# Redesigning a minibinder for a DUF4385 domain-containing protein

The target is a DUF4385 domain-containing protein from the Terrabacteria group.

Target sequence: MSYPYDGVDLRKHPEAYRVGRGEQGVFHAEPYKGELLPLWSFKTEEAARGSSEKIYAKFEGYRDEGDFVGMDVARKYLQMGWTRARRYAKYEGGKKSKPREKEDPEKARAAEAFREKWRTAAEDEEYLRLKEEHRRQNE

Starting binder: MFRLIKVEVLKNNDGELFVLGTYDNGSQLIIGAPNVDEEKAKRVAEAVTEPVEDHDSALDKLFDAADKVLKE

Predicted complex (target, then binder):
């Protein structure tokens, strides 16, 4: 299934955006992919902290502009950082067939850095208000 | 069931490399790929031919193919 907003400038046509589930659509949502993916990293705890801070700063900037789609895509990049870092913390090479006996502590801290920012974004009162309005009007 | 149809190389501002797998149902999945280039990405795509039933299976197959191809 292709996304309804492939090839759409979502800053100009936010009504085409669908929130979806989890991290769905993060690679289809332009111009926000082009603004957020360059900032995304989870290779070390330090990289994940810097990345989550930069992506959260983008979320705040989008919030200041009233740009719900930007806010939601930024939230999804934070979630993706969390889920990927957690996968590497729990599984050797990220493979579920090779579970670690104990989680890798550095990768777990990388995941937590993203989770903290994701939670803050997901619980933001302006974000929640705009999300409900967007879904009611467009979905 | 859905099948991998494309693998792309993505890079962030720090030069970290990833592969992005695109599937025929529109799903896209990303993994870290520190030694990837376009030729290796094509080989990863060629190595993953069987359909999958869910995202966890798709990620495992993508990781396995990337691990094999990128360890040259």
């Amino acid at each position: 299934m292709s996304y309804p907003y492939d090839g759409v400038d979502l800053r100009k046509h936010p009504e085409a955006y669908r929130v979806g589930r989890g991290e769905q659509g993060v690679f289809h949502a332009e111009p926000y992919k082009g603004e957020l993916l360059p900032l995304w990293s989870f290779k070390t705890e330090e990289a994940a902290r810097g990345s989550s801070e930069k992506i959260y700063a983008k979320f705040e900037g989008y919030r200041d502009e009233g740009d719900f789609v930007g806010m939601d895509v930024a939230r999804k990049y934070l979630q993706m950082g969390w889920t990927r870092a957690r996968r590497y913390a729990k599984y050797e090479g990220g493979k579920k067939s090779k579970p670690r006996e104990k989680e890798d502590p550095e990768k777990a801290r990388a995941a937590e850095a993203f989770r903290e920012k994701w939670r803050t974004a997901a619980e933001d009162e302006e974000y929640l208000r705009l999300k409900e309005e967007h879904r009611r009007q467009n979905e | 069931m859905f099948r991998l149809i494309k693998v792309e190389v993505l890079k962030n501002n720090d030069g970290e490399l990833f592969v992005l797998g695109t599937y025929d149902n529109g799903s896209q999945l990303i993994i870290g790929a520190p030694n990837v280039d376009e030729e290796k990405a094509k080989r990863v795509a060629e190595a993953v031919t069987e359909p999958v039933e869910d995202h966890d299976s798709a990620l495992d197959k993508l990781f396995d193919a990337a691990d094999k191809v990128l360890k040259e």

Every structure and binding effect here is a computed prediction, with no binder made or tested.

## p.Glu16Phe/p.Ser27Tyr/p.Ile30Ala

On the binder's strands, Glu16 hydrogen-bonds to target Ser41, Ser27 has no stable contact, and Ile30 rests against target Phe27 and Trp40. How does this candidate compare with the starting baseline?

Result: It is predicted to bind worse. Phe16 lies along target residues 41–43 without the hydrogen bond, Tyr27 finds no partner, and the smaller Ala30 keeps its neighbours. No single change can be blamed.

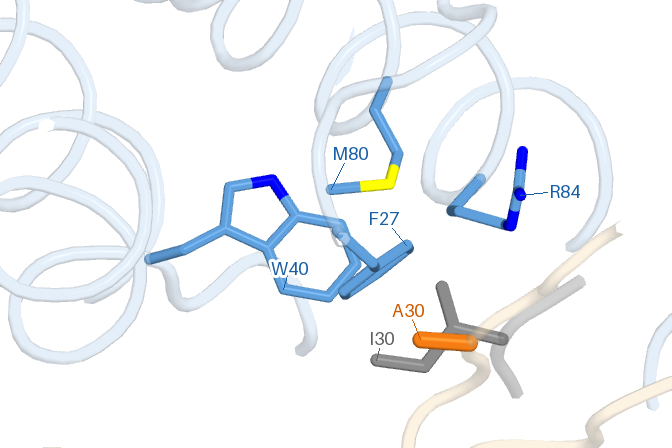
The p.Ile30Ala change beside target Phe27, Trp40, Met80 and Arg84, with the old side chain gray, the new one orange and target residues blue. The close-ups each come from a single predicted structure, whose polar contacts are dashed; only those that persist from model to model count as bonds in the text.

## p.Asp67Gln

Asp67, in the binder's second helix, forms a salt bridge with target Lys95. What does a neutral amide do?

Result: Computed binding goes up, making this the baseline. Gln67 only grazes target Gly93 and Lys95, while binder Ile30 gains contact with target Met80. An exposed salt bridge may offer little, since water competes for both charges.

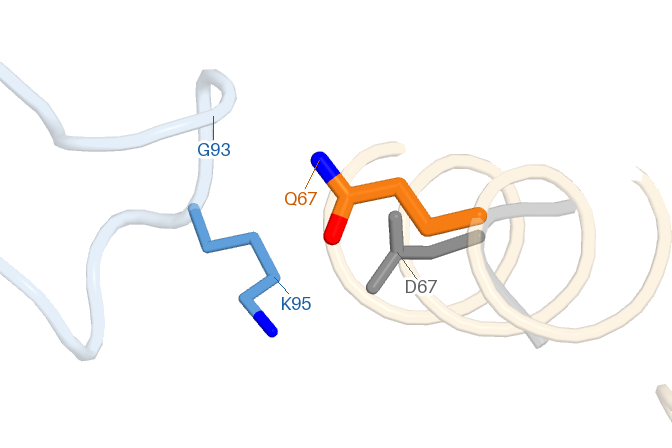
The p.Asp67Gln change near target Gly93 and Lys95.

## p.Asn13Val

The binder's loop residue Asn13 lies against target Pro38, and their backbones hydrogen-bond. Can valine stand in?

Result: The change is predicted to weaken binding greatly. Val13 makes the same contacts, so the cause may be loop shape: asparagine adopts backbone angles that branched valine resists.

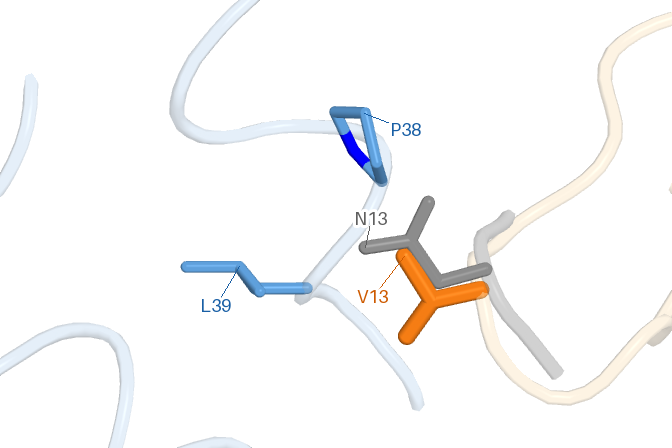
The p.Asn13Val change beside target Pro38 and Leu39.

## p.Leu10Phe

Leu10, on the binder's first strand, touches target Leu37. How does an aromatic ring fare?

Result: The candidate underperforms in silico. Phe10 also reaches target Lys33, but binder Asp60 and Phe63 lose some contacts, suggesting that the bulk shifts the fit.

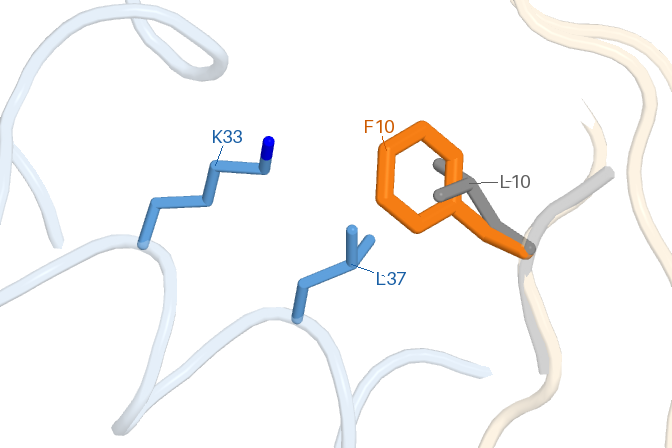
The p.Leu10Phe change beside target Lys33 and Leu37.

## p.Asn13Val/p.Leu59His/p.Phe63His

Binder Asn13 meets target Pro38. In the binder's second helix, Leu59 touches target Arg87, and Phe63 touches target Arg87, Tyr88 and Gly94. What follows from replacing all three?

Result: This candidate is predicted to bind better and becomes the baseline. Val13 keeps the Pro38 contacts. His59 nestles against target Arg87, Tyr88 and Lys95 and hydrogen-bonds to the backbone of Gly93 and Gly94; His63 also bonds to Gly93. The histidine pair probably supplies the gain by satisfying exposed loop backbone.

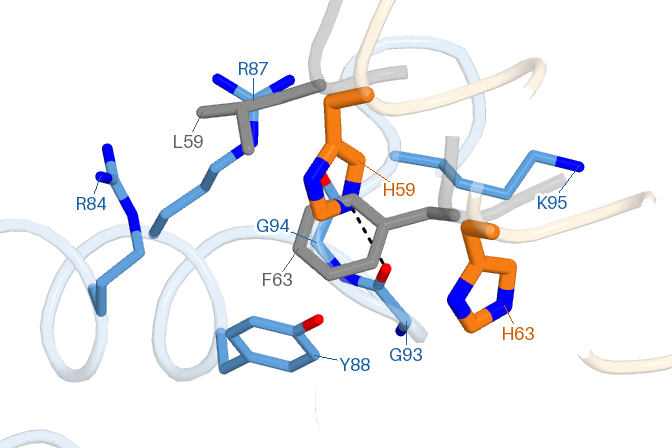
The p.Leu59His/p.Phe63His changes among target Arg87, Tyr88, Gly93, Gly94 and Lys95.

## p.Ile31Leu

Ile31, on the binder's third strand, just brushes target Tyr88. Does its isomer behave differently?

Result: Computed binding goes down. Leu31 is equally marginal at the interface, so the reason may be isoleucine's greater preference for strands.

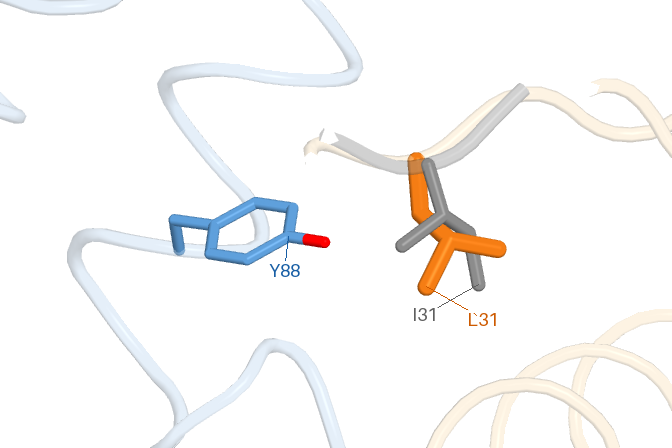
The p.Ile31Leu change near target Tyr88.

## p.Val13Met/p.Leu20His/p.His63Phe

Binder Val13 contacts target Pro38, the strand residue Leu20 meets target Phe27, and His63 bonds to target Gly93. What is their replacement's combined effect?

Result: The combination is predicted to be very harmful. Met13 additionally touches target Leu39, His20 sets a polar ring against Phe27, and Phe63 loses the hydrogen bond. Either of the last two could be costly, but neither is isolated.

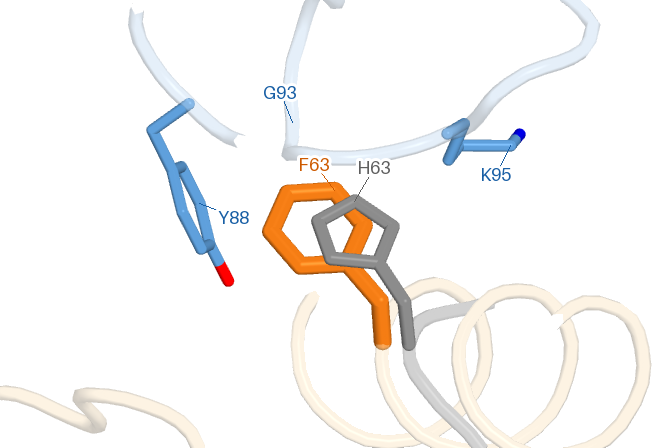
The p.His63Phe change beside target Tyr88, Gly93 and Lys95.

## p.Gln67Asp

Binder Gln67 now has no lasting target contact. What happens when aspartate returns?

Result: The reversal is predicted to weaken binding. The salt bridge to target Lys95 reappears, but binder His59 loses its bond to target Gly93. Glutamine's advantage in both backgrounds may also reflect its better fit to helices.

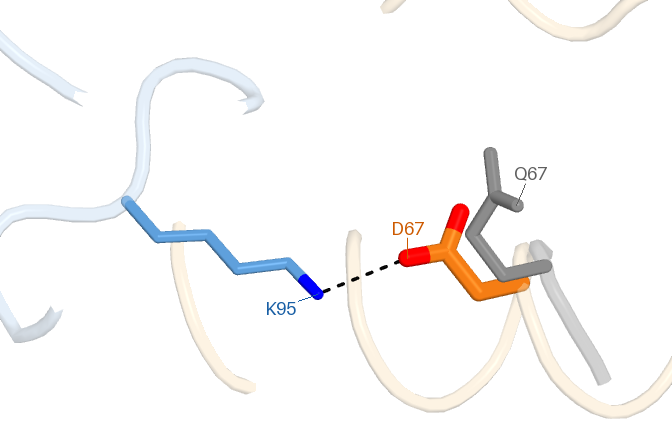
The p.Gln67Asp change near target Lys95.

## p.Glu16Gln/p.Phe18Leu/p.Gly26Met

On the binder's strands, Glu16 meets target Ser41 and Lys43, Phe18 leans on target Trp40, and Gly26 skims target Ser2 and His28. How do these changes fare together?

Result: The candidate underperforms badly in silico. Gln16 and Leu18 keep their partners, and Met26 reaches target Met1 and Ser2. The contacts reveal no culprit.

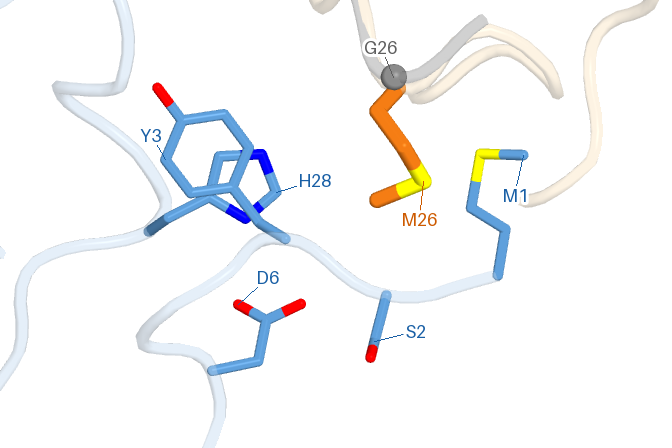
The p.Gly26Met change near target Met1, Ser2 and His28.

## p.Phe18Leu

Phe18 sits on the binder's second strand against target Trp40. What does leucine do alone?

Result: Computed binding falls sharply, so this change could account for the preceding outcome. Leu18 still touches Trp40, but probably covers its flat ring less well.

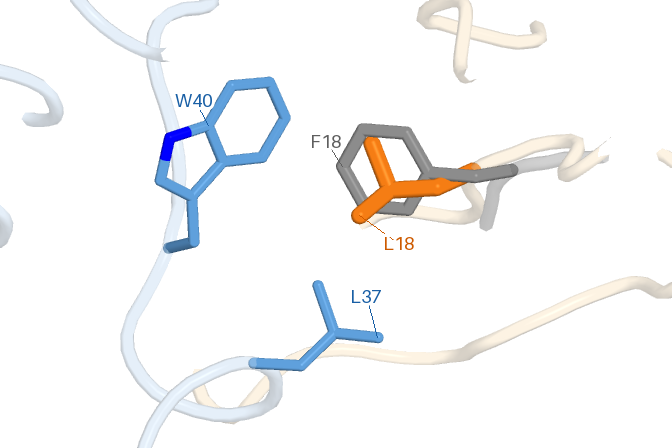
The p.Phe18Leu change beside target Leu37 and Trp40.

## p.Gln28Tyr

Gln28, on the binder's third strand, contacts target Phe27 and hydrogen-bonds to target His28. How does tyrosine compare?

Result: It is predicted to bind much worse. Tyr28 bonds to target Glu23 and touches Val26, Phe27 and Met80, but abandons His28. Binder Lys6 also ends up near the like-charged target Lys33. The ring seems to disturb the fit despite its new partners.

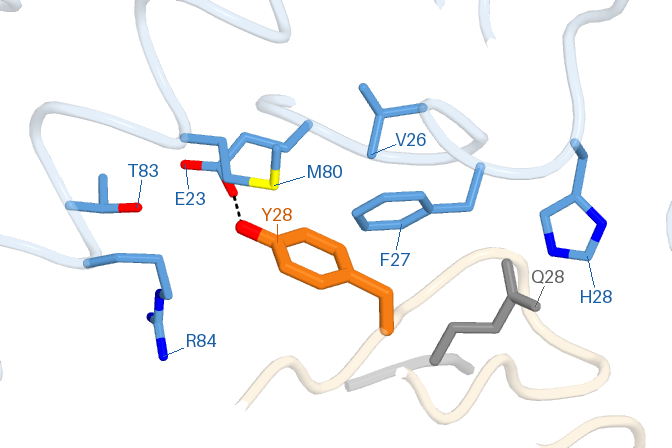
The p.Gln28Tyr change among target Glu23, Val26, Phe27, His28 and Met80.

## p.Leu20Val

Leu20, on the binder's second strand, presses against target Phe27. Will a shorter side chain serve?

Result: The change is predicted to be very harmful. Val20 still reaches Phe27 but likely fills the space less snugly.

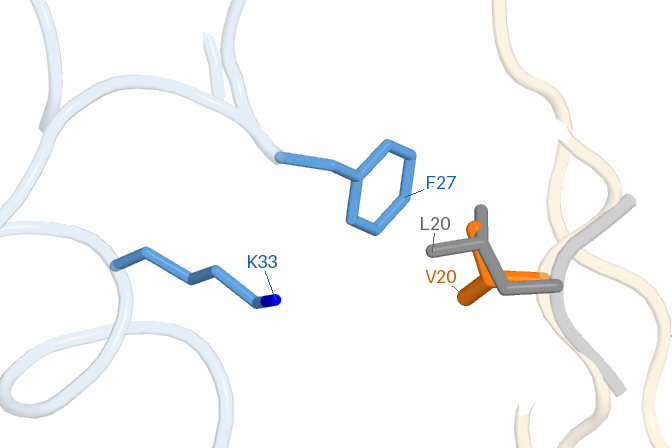
The p.Leu20Val change near target Phe27 and Lys33.

## p.Asp60Thr

Asp60, in the binder's second helix, pairs with target Arg87 and touches target Lys95. Does its charge matter?

Result: The change is predicted to be harmless, with no clear gain, so the baseline stays. Thr60 touches Lys95 and gives up the salt bridge, which appears dispensable, perhaps because binder Asp56 also pairs with Arg87.

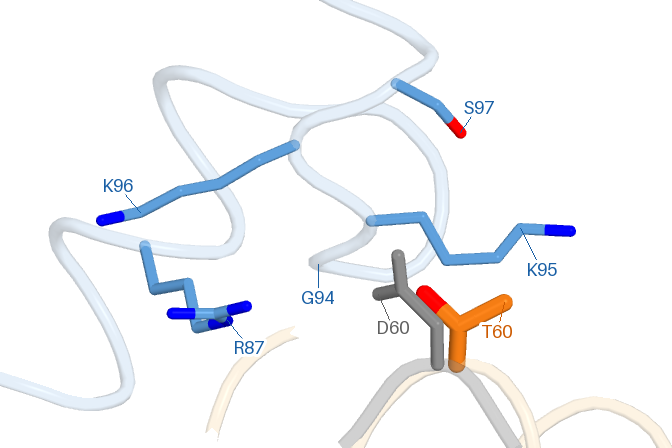
The p.Asp60Thr change near target Arg87, Lys95 and Lys96.

## p.Glu16Val

Glu16, on the binder's second strand, bonds to target Ser41 and lies against target Lys43. What does valine do here?

Result: Computed binding drops steeply. Val16 hardly reaches Ser41 and leaves Lys43, suggesting that this site needs length and polarity.

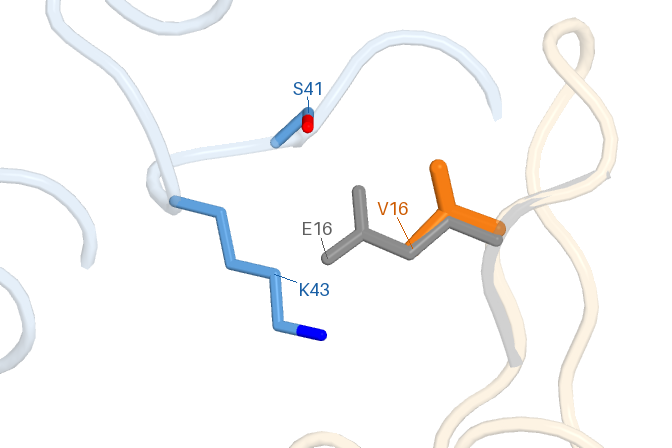
The p.Glu16Val change beside target Ser41 and Lys43.

## p.His59Ile

Binder His59 contacts target Arg87, Tyr88 and Lys95 and bonds to the Gly93–Gly94 backbone. How does an aliphatic residue compare?

Result: It is predicted to bind far worse. Ile59 retains only Arg87, like the original leucine. This supports the idea that histidine's hydrogen bonds anchor the helix.

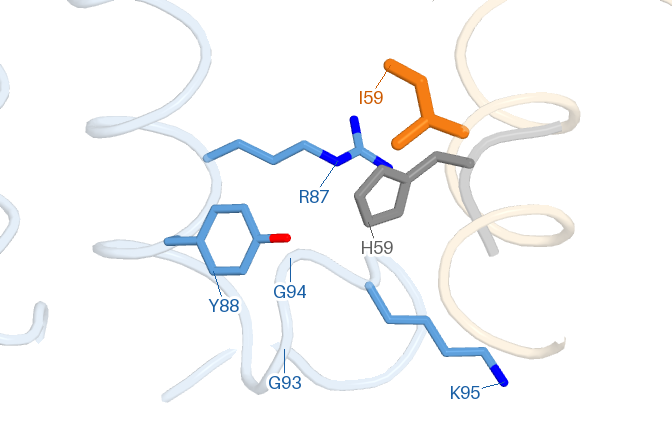
The p.His59Ile change among target Arg87, Tyr88, Gly93, Gly94 and Lys95.

## p.Asp56Tyr/p.His59Tyr/p.Asp60Met

Along the binder's second helix, Asp56 pairs with target Arg87 and Lys96, His59 bonds to the target's glycines, and Asp60 pairs with Arg87. What do larger, uncharged residues do?

Result: The changes are predicted to weaken binding severely. The complex cannot be placed reliably, so the new contacts are unknown. Lost charges and crowding are both possible causes.

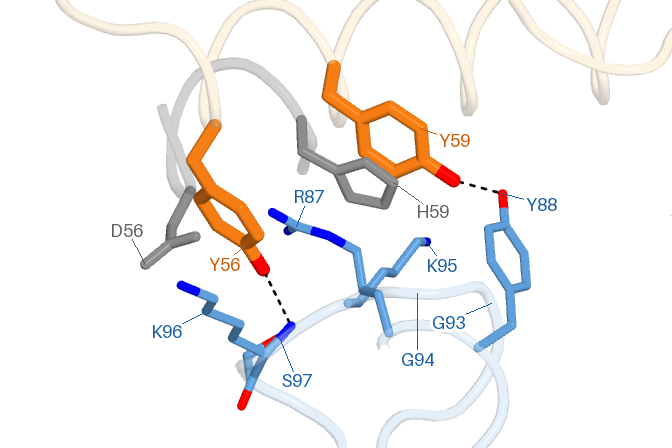
The p.Asp56Tyr/p.His59Tyr changes near target Arg87, Tyr88, Gly94 and Lys96.

## p.Val13Asn

Binder Val13, which arrived with the histidines, lies against target Pro38 with a backbone hydrogen bond. What does restoring asparagine do?

Result: This candidate outperforms the baseline in silico and replaces it. The contacts are unchanged, again pointing to loop shape. The histidines evidently made their gain despite valine.

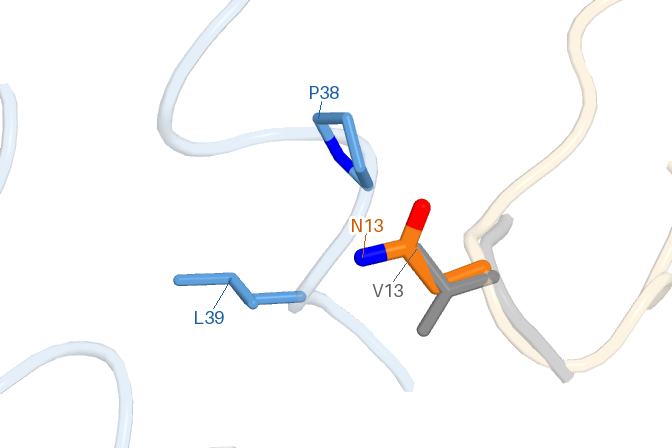
The p.Val13Asn change beside target Pro38 and Leu39.

## p.Ala33Glu

Ala33, in a binder loop, makes no regular target contact. What does glutamate contribute?

Result: Computed binding is essentially unchanged, and the baseline stays. Glu33 reaches target Tyr88, while binder Phe18 gains contact with target Lys43 and binder Glu16 loses it. These shifts may offset one another.

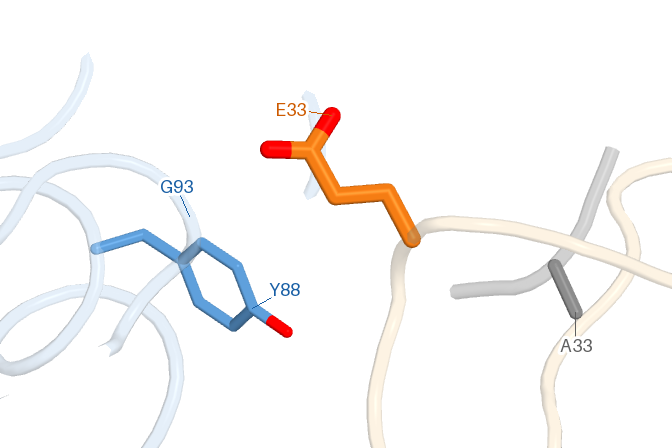
The p.Ala33Glu change near target Tyr88 and Gly93, with the old binder overlaid on the new pose.

## What the predictions favor

The best design carries p.Leu59His/p.Phe63His/p.Asp67Gln. It is predicted to bind far better than the starting binder, with a confidently modelled interface.

Final binder: MFRLIKVEVLKNNDGELFVLGTYDNGSQLIIGAPNVDEEKAKRVAEAVTEPVEDHDSAHDKLHDAAQKVLKE

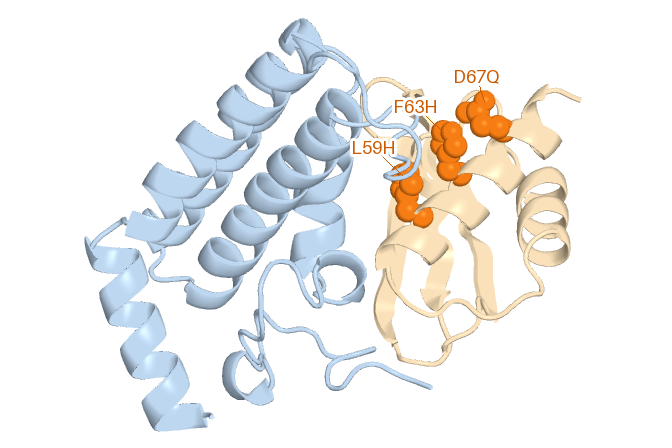
The final complex, with the target pale blue, the binder pale orange and side chains that differ from the start as orange spheres.

Against target Phe27, Leu37 and Trp40, the predictions favor closely fitted hydrophobic residues on the binder's strands: Leu10, Phe18 and Leu20, with Ile30 alongside. Around that patch they favor polar ones: binder Gln28 for target His28, Glu16 for target Ser41 and Lys43, and Asn13 in the loop beside target Pro38.

The target's Gly93–Lys95 loop appears to want hydrogen-bonding rings, supplied by binder His59 and His63, with the firmer evidence for His59. Binder Asp56 and Asp64 keep salt bridges to the nearby basic residues, though neither is tested alone. Charge is optional at binder position 60, and neutral glutamine is preferred to aspartate at 67.

In the binder, the predictions argue against shrinking residues 18 or 20, adding aromatic bulk at 10 or 28, placing valine at 13 or 16, or putting leucine at 31. An added contact or salt bridge does not by itself improve predicted binding.